Mutations at the interface of a nanobody with Xylella fastidiosa TrbG/VirB9

A lysine stands out at this site on the TrbG/VirB9 family P-type conjugative transfer protein of Xylella fastidiosa: it places a positive charge near a hydrophobic patch that is also bordered by a run of acidic residues. The binder is a nanobody. Every structure and effect described here is a prediction, with no binding measurements behind it.

Target sequence: DYVVSGSARWKPVRVYNDGRKTIIEMPSKMQQSEAPALLVVHKDASLFKDDETQMVNYRVQDARYIVDTIFDKAILVSGVGSSQQKVTITRGN

Starting nanobody: EVQLVESGGGVVQPGGSLRLSCVASRISLGFTFVAWYRQTPGNQRDWLATIMLNNQIYYADSVKGRFTVSRDNAKNTVYLQMNSLRPEDTALYYCRDDIRDYWGQGTLVTVSS

Co-folded model of the target and the binder:
Amino acid sequence: DYVVSGSARWKPVRVYNDGRKTIIEMPSKMQQSEAPALLVVHKDASLFKDDETQMVNYRVQDARYIVDTIFDKAILVSGVGSSQQKVTITRGN
Amino acid sequence: EVQLVESGGGVVQPGGSLRLSCVASRISLGFTFVAWYRQTPGNQRDWLATIMLNNQIYYADSVKGRFTVSRDNAKNTVYLQMNSLRPEDTALYYCRDDIRDYWGQGTLVTVSS
Repeated sequence: DYVVSGSARWKPVRVYNDGRKTIIEMPSKMQQSEAPALLVVHKDASLFKDDETQMVNYRVQDARYIVDTIFDKAILVSGVGSSQQKVTITRGN
Repeated sequence: EVQLVESGGGVVQPGGSLRLSCVASRISLGFTFVAWYRQTPGNQRDWLATIMLNNQIYYADSVKGRFTVSRDNAKNTVYLQMNSLRPEDTALYYCRDDIRDYWGQGTLVTVSS
């Protein structure tokens, strides 16, 4: 049960998990060379740090991101400068 | 609280060089996109360059060949090396964490003859 926010044309069409991995389904026409980067977001209150991002193991296959973990929040980012686009994925409940 | 702090600005003659530093507190710059922007009074901030997680670096056409970005994760620092400076490079220079939207306060660069 995921909420996807952002306005990018490559915005994920479906996000789900199987209890071990997360699948992010992207529009079928997304170019592989321009696939957004995926970063998982954590809060680390025990160290008085703000939100931390980290790389996770994932692969991109047939316009799907196959992520080797279940996350509460992640960010997809593509482009730079004024052409940058971001989409946030948040897990419900 | 997260802070990005730029330093290294100053006054330099045309054709000269400066190196700017962006140091972060309470976050790691090694796992994010770090970008440099500049701003003149009355104008929007102009994007200059971005270093990505995989250390790929993209530059705006106006600075390509003259400016170089590098990252030193041991010092939690990103640098902007500016060469062949021109009067139109005079601006307030900012670093930004492009993923989490943190901005520095800026460092002033003045290029004058």

Numbering is sequential along each chain. The target's lysine is K86, its hydrophobic patch includes L39, I75, V77 and V80, and its acidic run comprises D50, D51 and E52. Each variant is made from, and compared with, the current lead, which is initially the starting nanobody. All mutations are in the binder.

1. With R96Q in CDR3, predicted affinity decreases, and the starting nanobody remains the lead. The arginine lies close to the target's K86, so removing its charge might seem helpful, yet the glutamine variant cannot be placed reliably on the target. The arginine may support the shape of its own loop, although the contacts do not establish this.

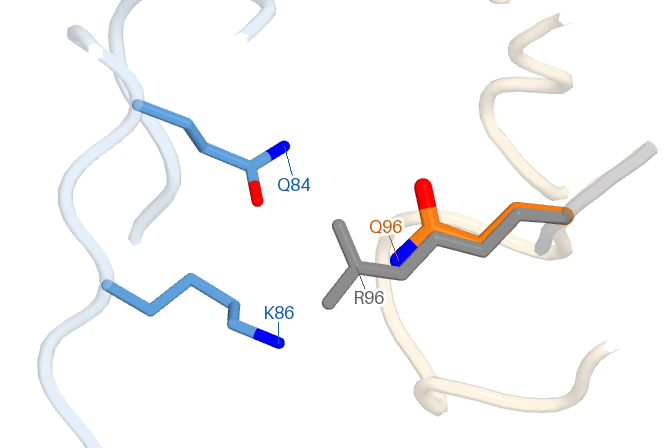
R96Q near target Q84 and K86, overlaid on the earlier pose, with the old side chain gray, the new one orange and target residues blue. The close-ups each come from a single predicted structure, whose polar contacts are dashed; the text counts only contacts that most of the models share.

2. F33W, in CDR1, is expected to enhance affinity and becomes the current lead. Both rings rest against the target's V77, but the larger indole probably covers this hydrophobic surface more fully. The binder's D98 also gains a hydrogen bond to target Q84.

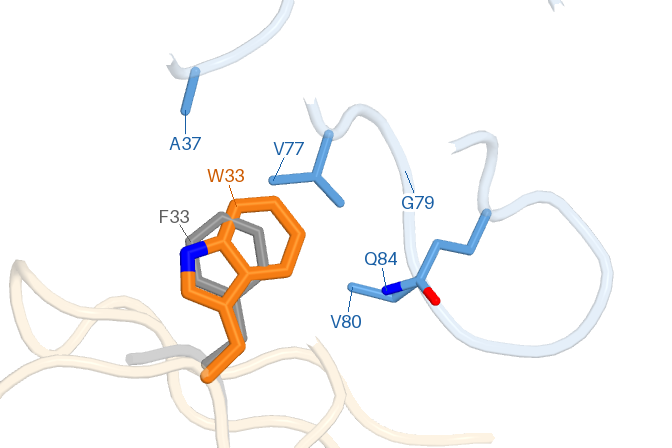
F33W with target A37, V77, G79, V80 and Q84.

3. The CDR3 variant R100E is a poorer predicted binder and is set aside. Arginine forms a salt bridge with target E52, hydrogen-bonds to the D51 backbone and touches T53. Glutamate finds a salt bridge with target K73 but brings negative charge close to D51, and the binder's V2 and S28 lose their contacts with D50 and E52. Repulsion from the acidic run plausibly outweighs the new pairing.

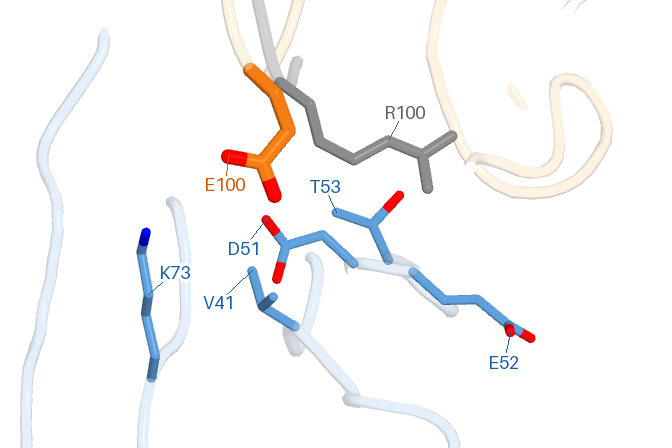
R100E with target D51, E52, T53 and K73.

4. D101E, also in CDR3, is predicted to bind more weakly, so the aspartate stays. Either acid forms a salt bridge with target K86, and the contacts therefore offer no clear explanation. The extra methylene may make the geometry less favorable.

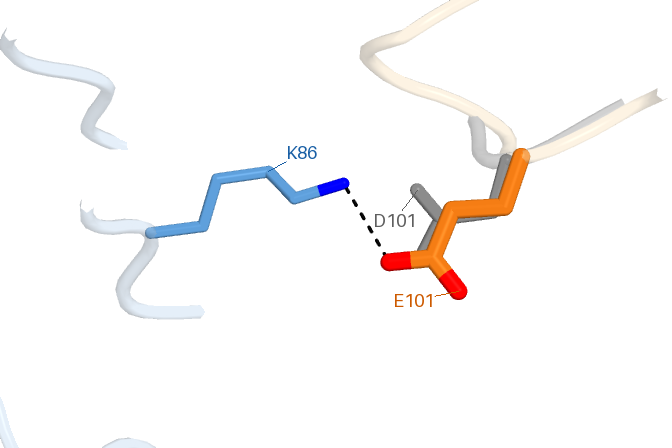
D101E beside target K86.

5. D101Y is expected to reduce affinity sharply and is discarded. Tyrosine cannot reproduce the aspartate's salt bridge with target K86, and no dependable binding mode emerges. Lost charge and added bulk could both contribute.

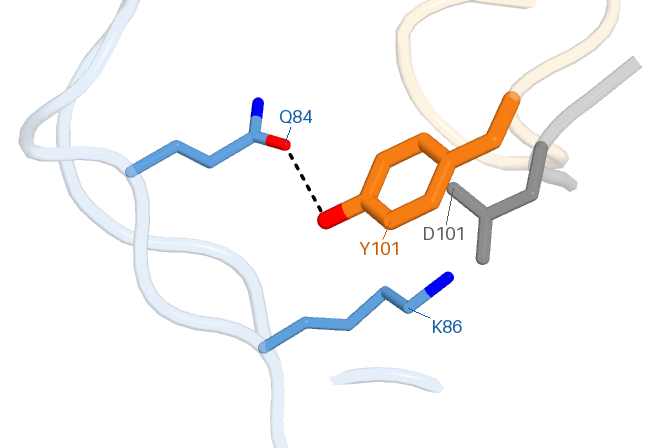
D101Y with target Q84 and K86.

6. Combining R26I and F31H in CDR1 with D98E in CDR3 gives a far poorer predicted binder, leaving the lead unchanged. In the lead, binder residues 26, 31 and 98 make backbone-mediated hydrogen bonds with target D50, T53 and K86, respectively, and D98 also bonds to Q84. The variant's placement is uncertain, and no single mutation can be blamed.

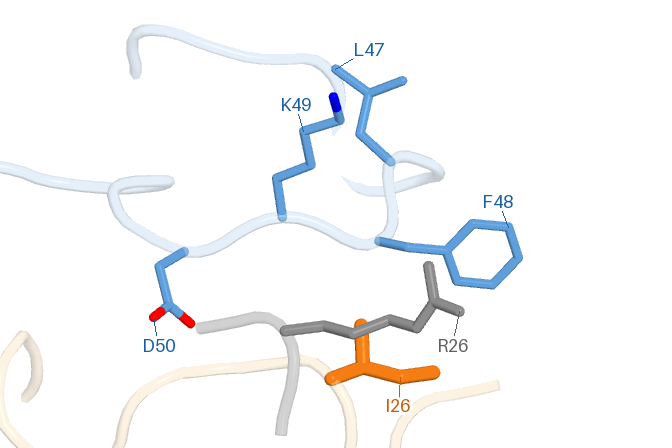
R26I with target L47, F48, K49 and D50.

7. With I27T in CDR1, Y58K in CDR2 and R100K in CDR3, predicted affinity increases, and all three are carried forward. T27, like the isoleucine, only grazes the target's acidic run, while K58 retains the tyrosine's contact with target V80, presumably through its aliphatic stem. K100 keeps the hydrogen bond to the D51 backbone but forms its salt bridge with D50 instead of E52. The binder's Y102 gains a hydrogen bond and packing with D50, whereas S28 and D98 lose their bonds to E52 and Q84. The benefit belongs to the set as a whole.

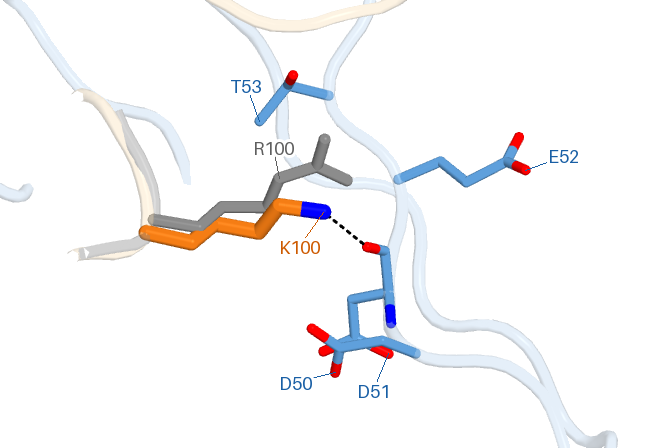
R100K with target D50, D51, E52 and T53.

8. D101Q is predicted to bind much more weakly and is not retained. Glutamine is polar but cannot form a salt bridge with target K86, and the complex is no longer modelled convincingly. Together with the glutamate and tyrosine variants, this suggests that negative charge matters most here, with a further preference for the shorter side chain.

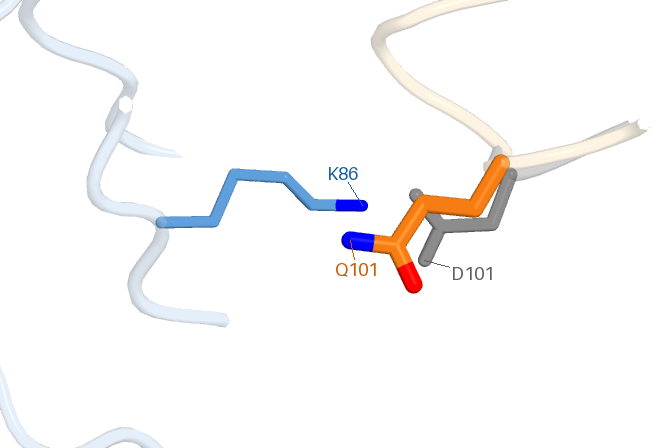
D101Q beside target K86.

9. Predicted affinity decreases steeply for W33H, I99T and Y102S together, and the current lead stands. In the lead, W33 covers target V77, I99 lies against L39, I75 and V77, and Y102 engages D50. Smaller, more polar replacements probably cover these surfaces poorly, but the variant has no trustworthy pose and the individual effects cannot be separated.

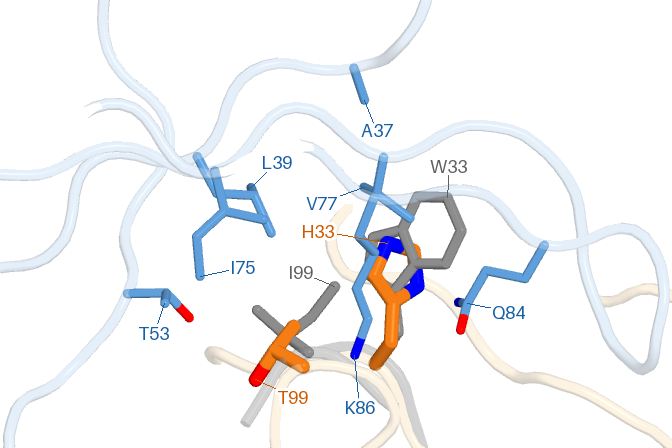
I99T and W33H, overlaid on the earlier pose, with target L39, I75, V77 and K86.

10. L53K, in CDR2, is expected to reduce affinity and is dropped. Leucine touches target L39 and M55, whereas lysine retains only L39. The binder's F31 picks up the M55 contact, and K100 loses its salt bridge with D50. A long, charged side chain may be ill suited to this nonpolar surface.

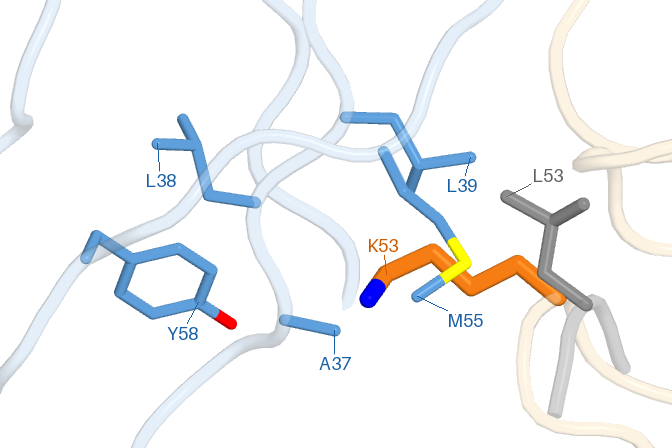
L53K with target A37, L38, L39 and M55.

11. D98S leaves predicted affinity essentially unchanged, so the lead keeps its aspartate. Serine preserves the backbone-mediated hydrogen bond with target K86 and adds a hydrogen bond to Q84, while binder L53 gains contact with Q54. Negative charge thus appears dispensable at position 98, at least with a small polar replacement.

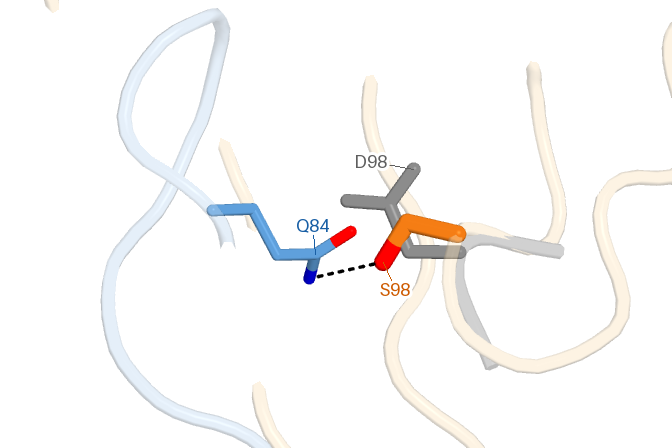
D98S beside target Q84.

12. The variant carrying R26Y, T50R and D98Q is a much poorer predicted binder and goes no further. The original binder residues contact target F48 and D50 (R26), V80 (T50) and K86 (D98). Arginine could crowd the hydrophobic V80, but with three changes and no well-defined complex, that remains conjecture.

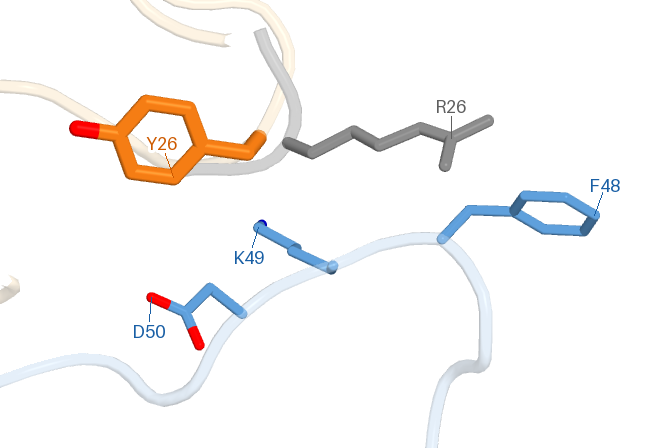
R26Y, overlaid on the earlier pose, with target F48, K49 and D50.

13. F31I, R96D and Y102F together are expected to reduce affinity greatly, and none is kept. F31 has a backbone-mediated bond with target T53, and phenylalanine at 102 lacks the hydroxyl available for bonding to D50. Aspartate at 96 might be thought to attract target K86, yet no reliable arrangement is found. This echoes R96Q without isolating the role of the arginine.

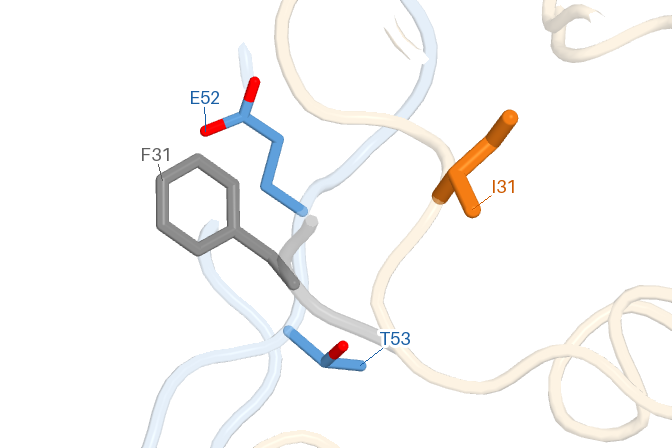
F31I, overlaid on the earlier pose, with target E52 and T53.

14. On its own, R26Y is predicted to bind more weakly, and the arginine is retained. Tyrosine keeps the backbone-to-backbone bond with target D50, but its packing shifts from F48 to D50. The binder's V2 and Y102 lose their packing against D50, while K100 gains it. Losing the F48 contact, or a positive charge near the acidic run, may account for the decline.

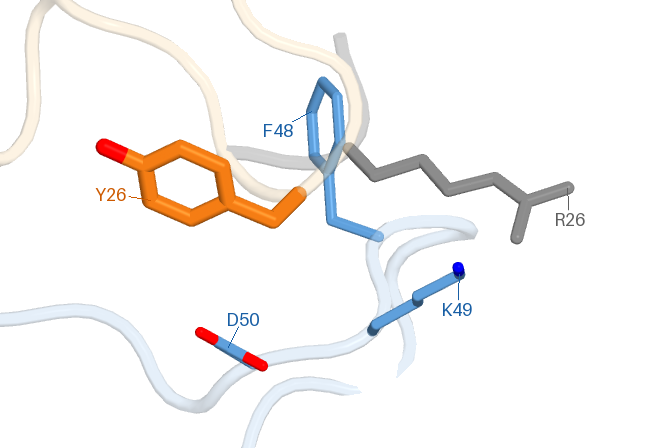
R26Y with target F48, K49 and D50.

15. With D98Y, predicted affinity decreases markedly, so the current lead is unaffected. The aspartate takes part in a backbone-mediated bond with target K86, while the tyrosine variant has no credible docking position. Since serine is tolerated, bulk is a likelier cause than loss of charge.

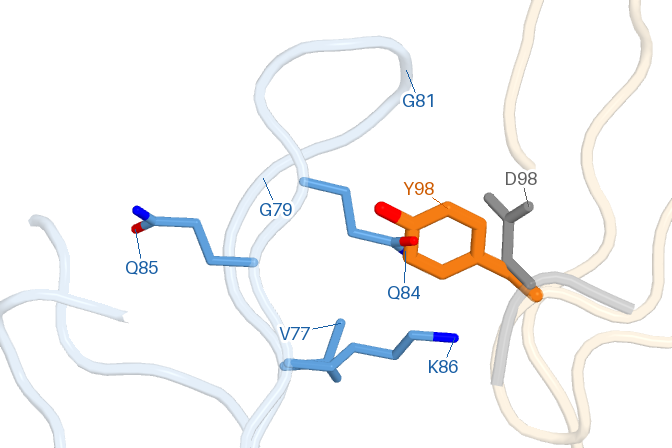
D98Y with target V77, G79, G81, Q84, Q85 and K86.

16. D98H is a far poorer predicted binder and is likewise rejected. Its placement is too uncertain to show whether the bond with target K86 survives. Histidine is smaller than tyrosine, but even this ring may exceed the space available.

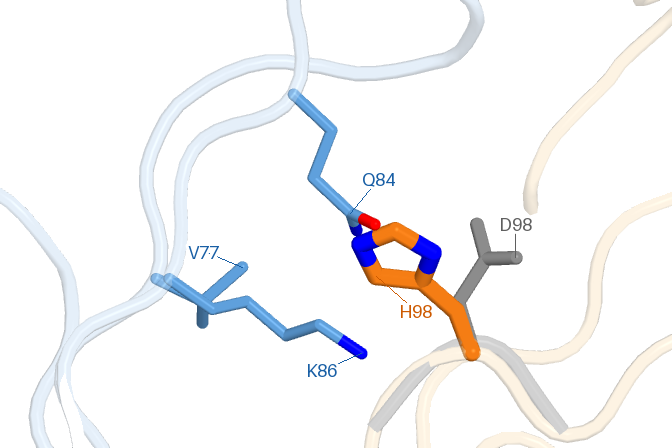
D98H with target V77, Q84 and K86.

17. Y102K, in CDR3, has about the same predicted affinity as the current lead and is not adopted. Tyrosine hydrogen-bonds to and lies against target D50, whereas lysine makes no persistent target contact despite its complementary charge. Binder D98 regains its bond to Q84. The tyrosine's contacts therefore seem to contribute little, or to be readily offset.

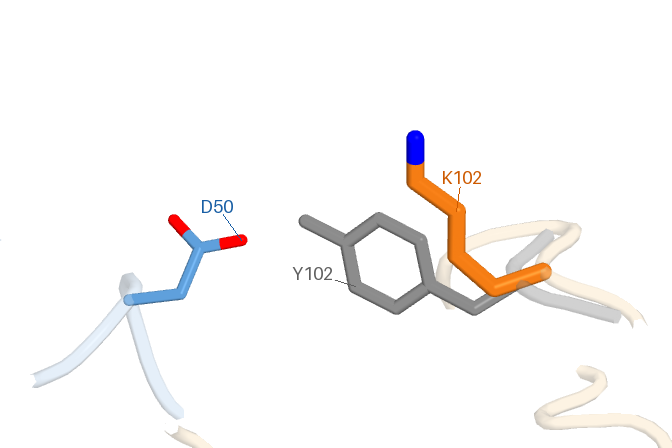
Y102K with target D50.

18. L53N is predicted to bind more tightly and becomes the current lead. Asparagine keeps contact with target L39 and gives up M55, as lysine did, but it is short and neutral. In CDR1, T27 and S28 gain hydrogen bonds to target E52, and F31 settles against T53. Binder R26 and I99 lose their backbone-mediated bonds with D50 and K86, and K100 loses its D50 salt bridge. The gain may come from this wider resettling more than from the asparagine's own contact.

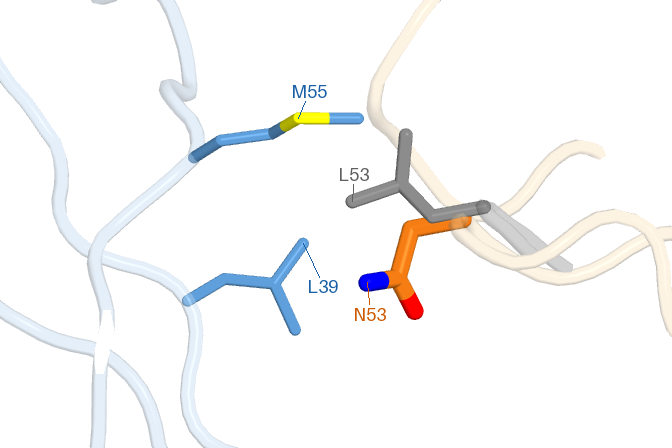
L53N with target L39 and M55.

This last variant is the best design overall, carrying I27T, F33W, L53N, Y58K and R100K. Its predicted affinity is far higher than that of the starting nanobody, although the modelled interface is only moderately certain.

Final nanobody: EVQLVESGGGVVQPGGSLRLSCVASRTSLGFTWVAWYRQTPGNQRDWLATIMNNNQIKYADSVKGRFTVSRDNAKNTVYLQMNSLRPEDTALYYCRDDIKDYWGQGTLVTVSS

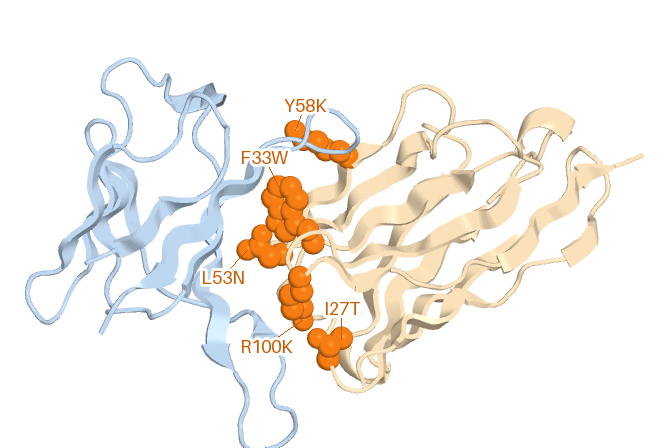
The final complex, with the target pale blue, the binder pale orange and side chains that differ from the start shown as orange spheres.

The predictions favor a binder that meets the target's K86 with a short acid, D101, and keeps a small polar residue, aspartate or serine, at position 98 near Q84. Over the hydrophobic patch they favor tryptophan at 33 against V77, and asparagine over leucine or lysine at 53 beside L39. The final model completes this coverage with binder I99 against L39, I75 and V77, and with W47, T50 and K58 against V80, although none of these is tested alone.

Along the target's acidic run, the predictions favor a positive residue at binder position 100, where the final lysine pairs with E52 alongside hydrogen bonds from T27 and S28. Arginine is preferred to tyrosine at 26, next to target F48, and to glutamine at 96 despite the nearby K86, while position 102 accepts tyrosine or lysine. The changes to avoid are an acid at 100, an aromatic ring at 98, and lengthening or neutralizing the aspartate at 101.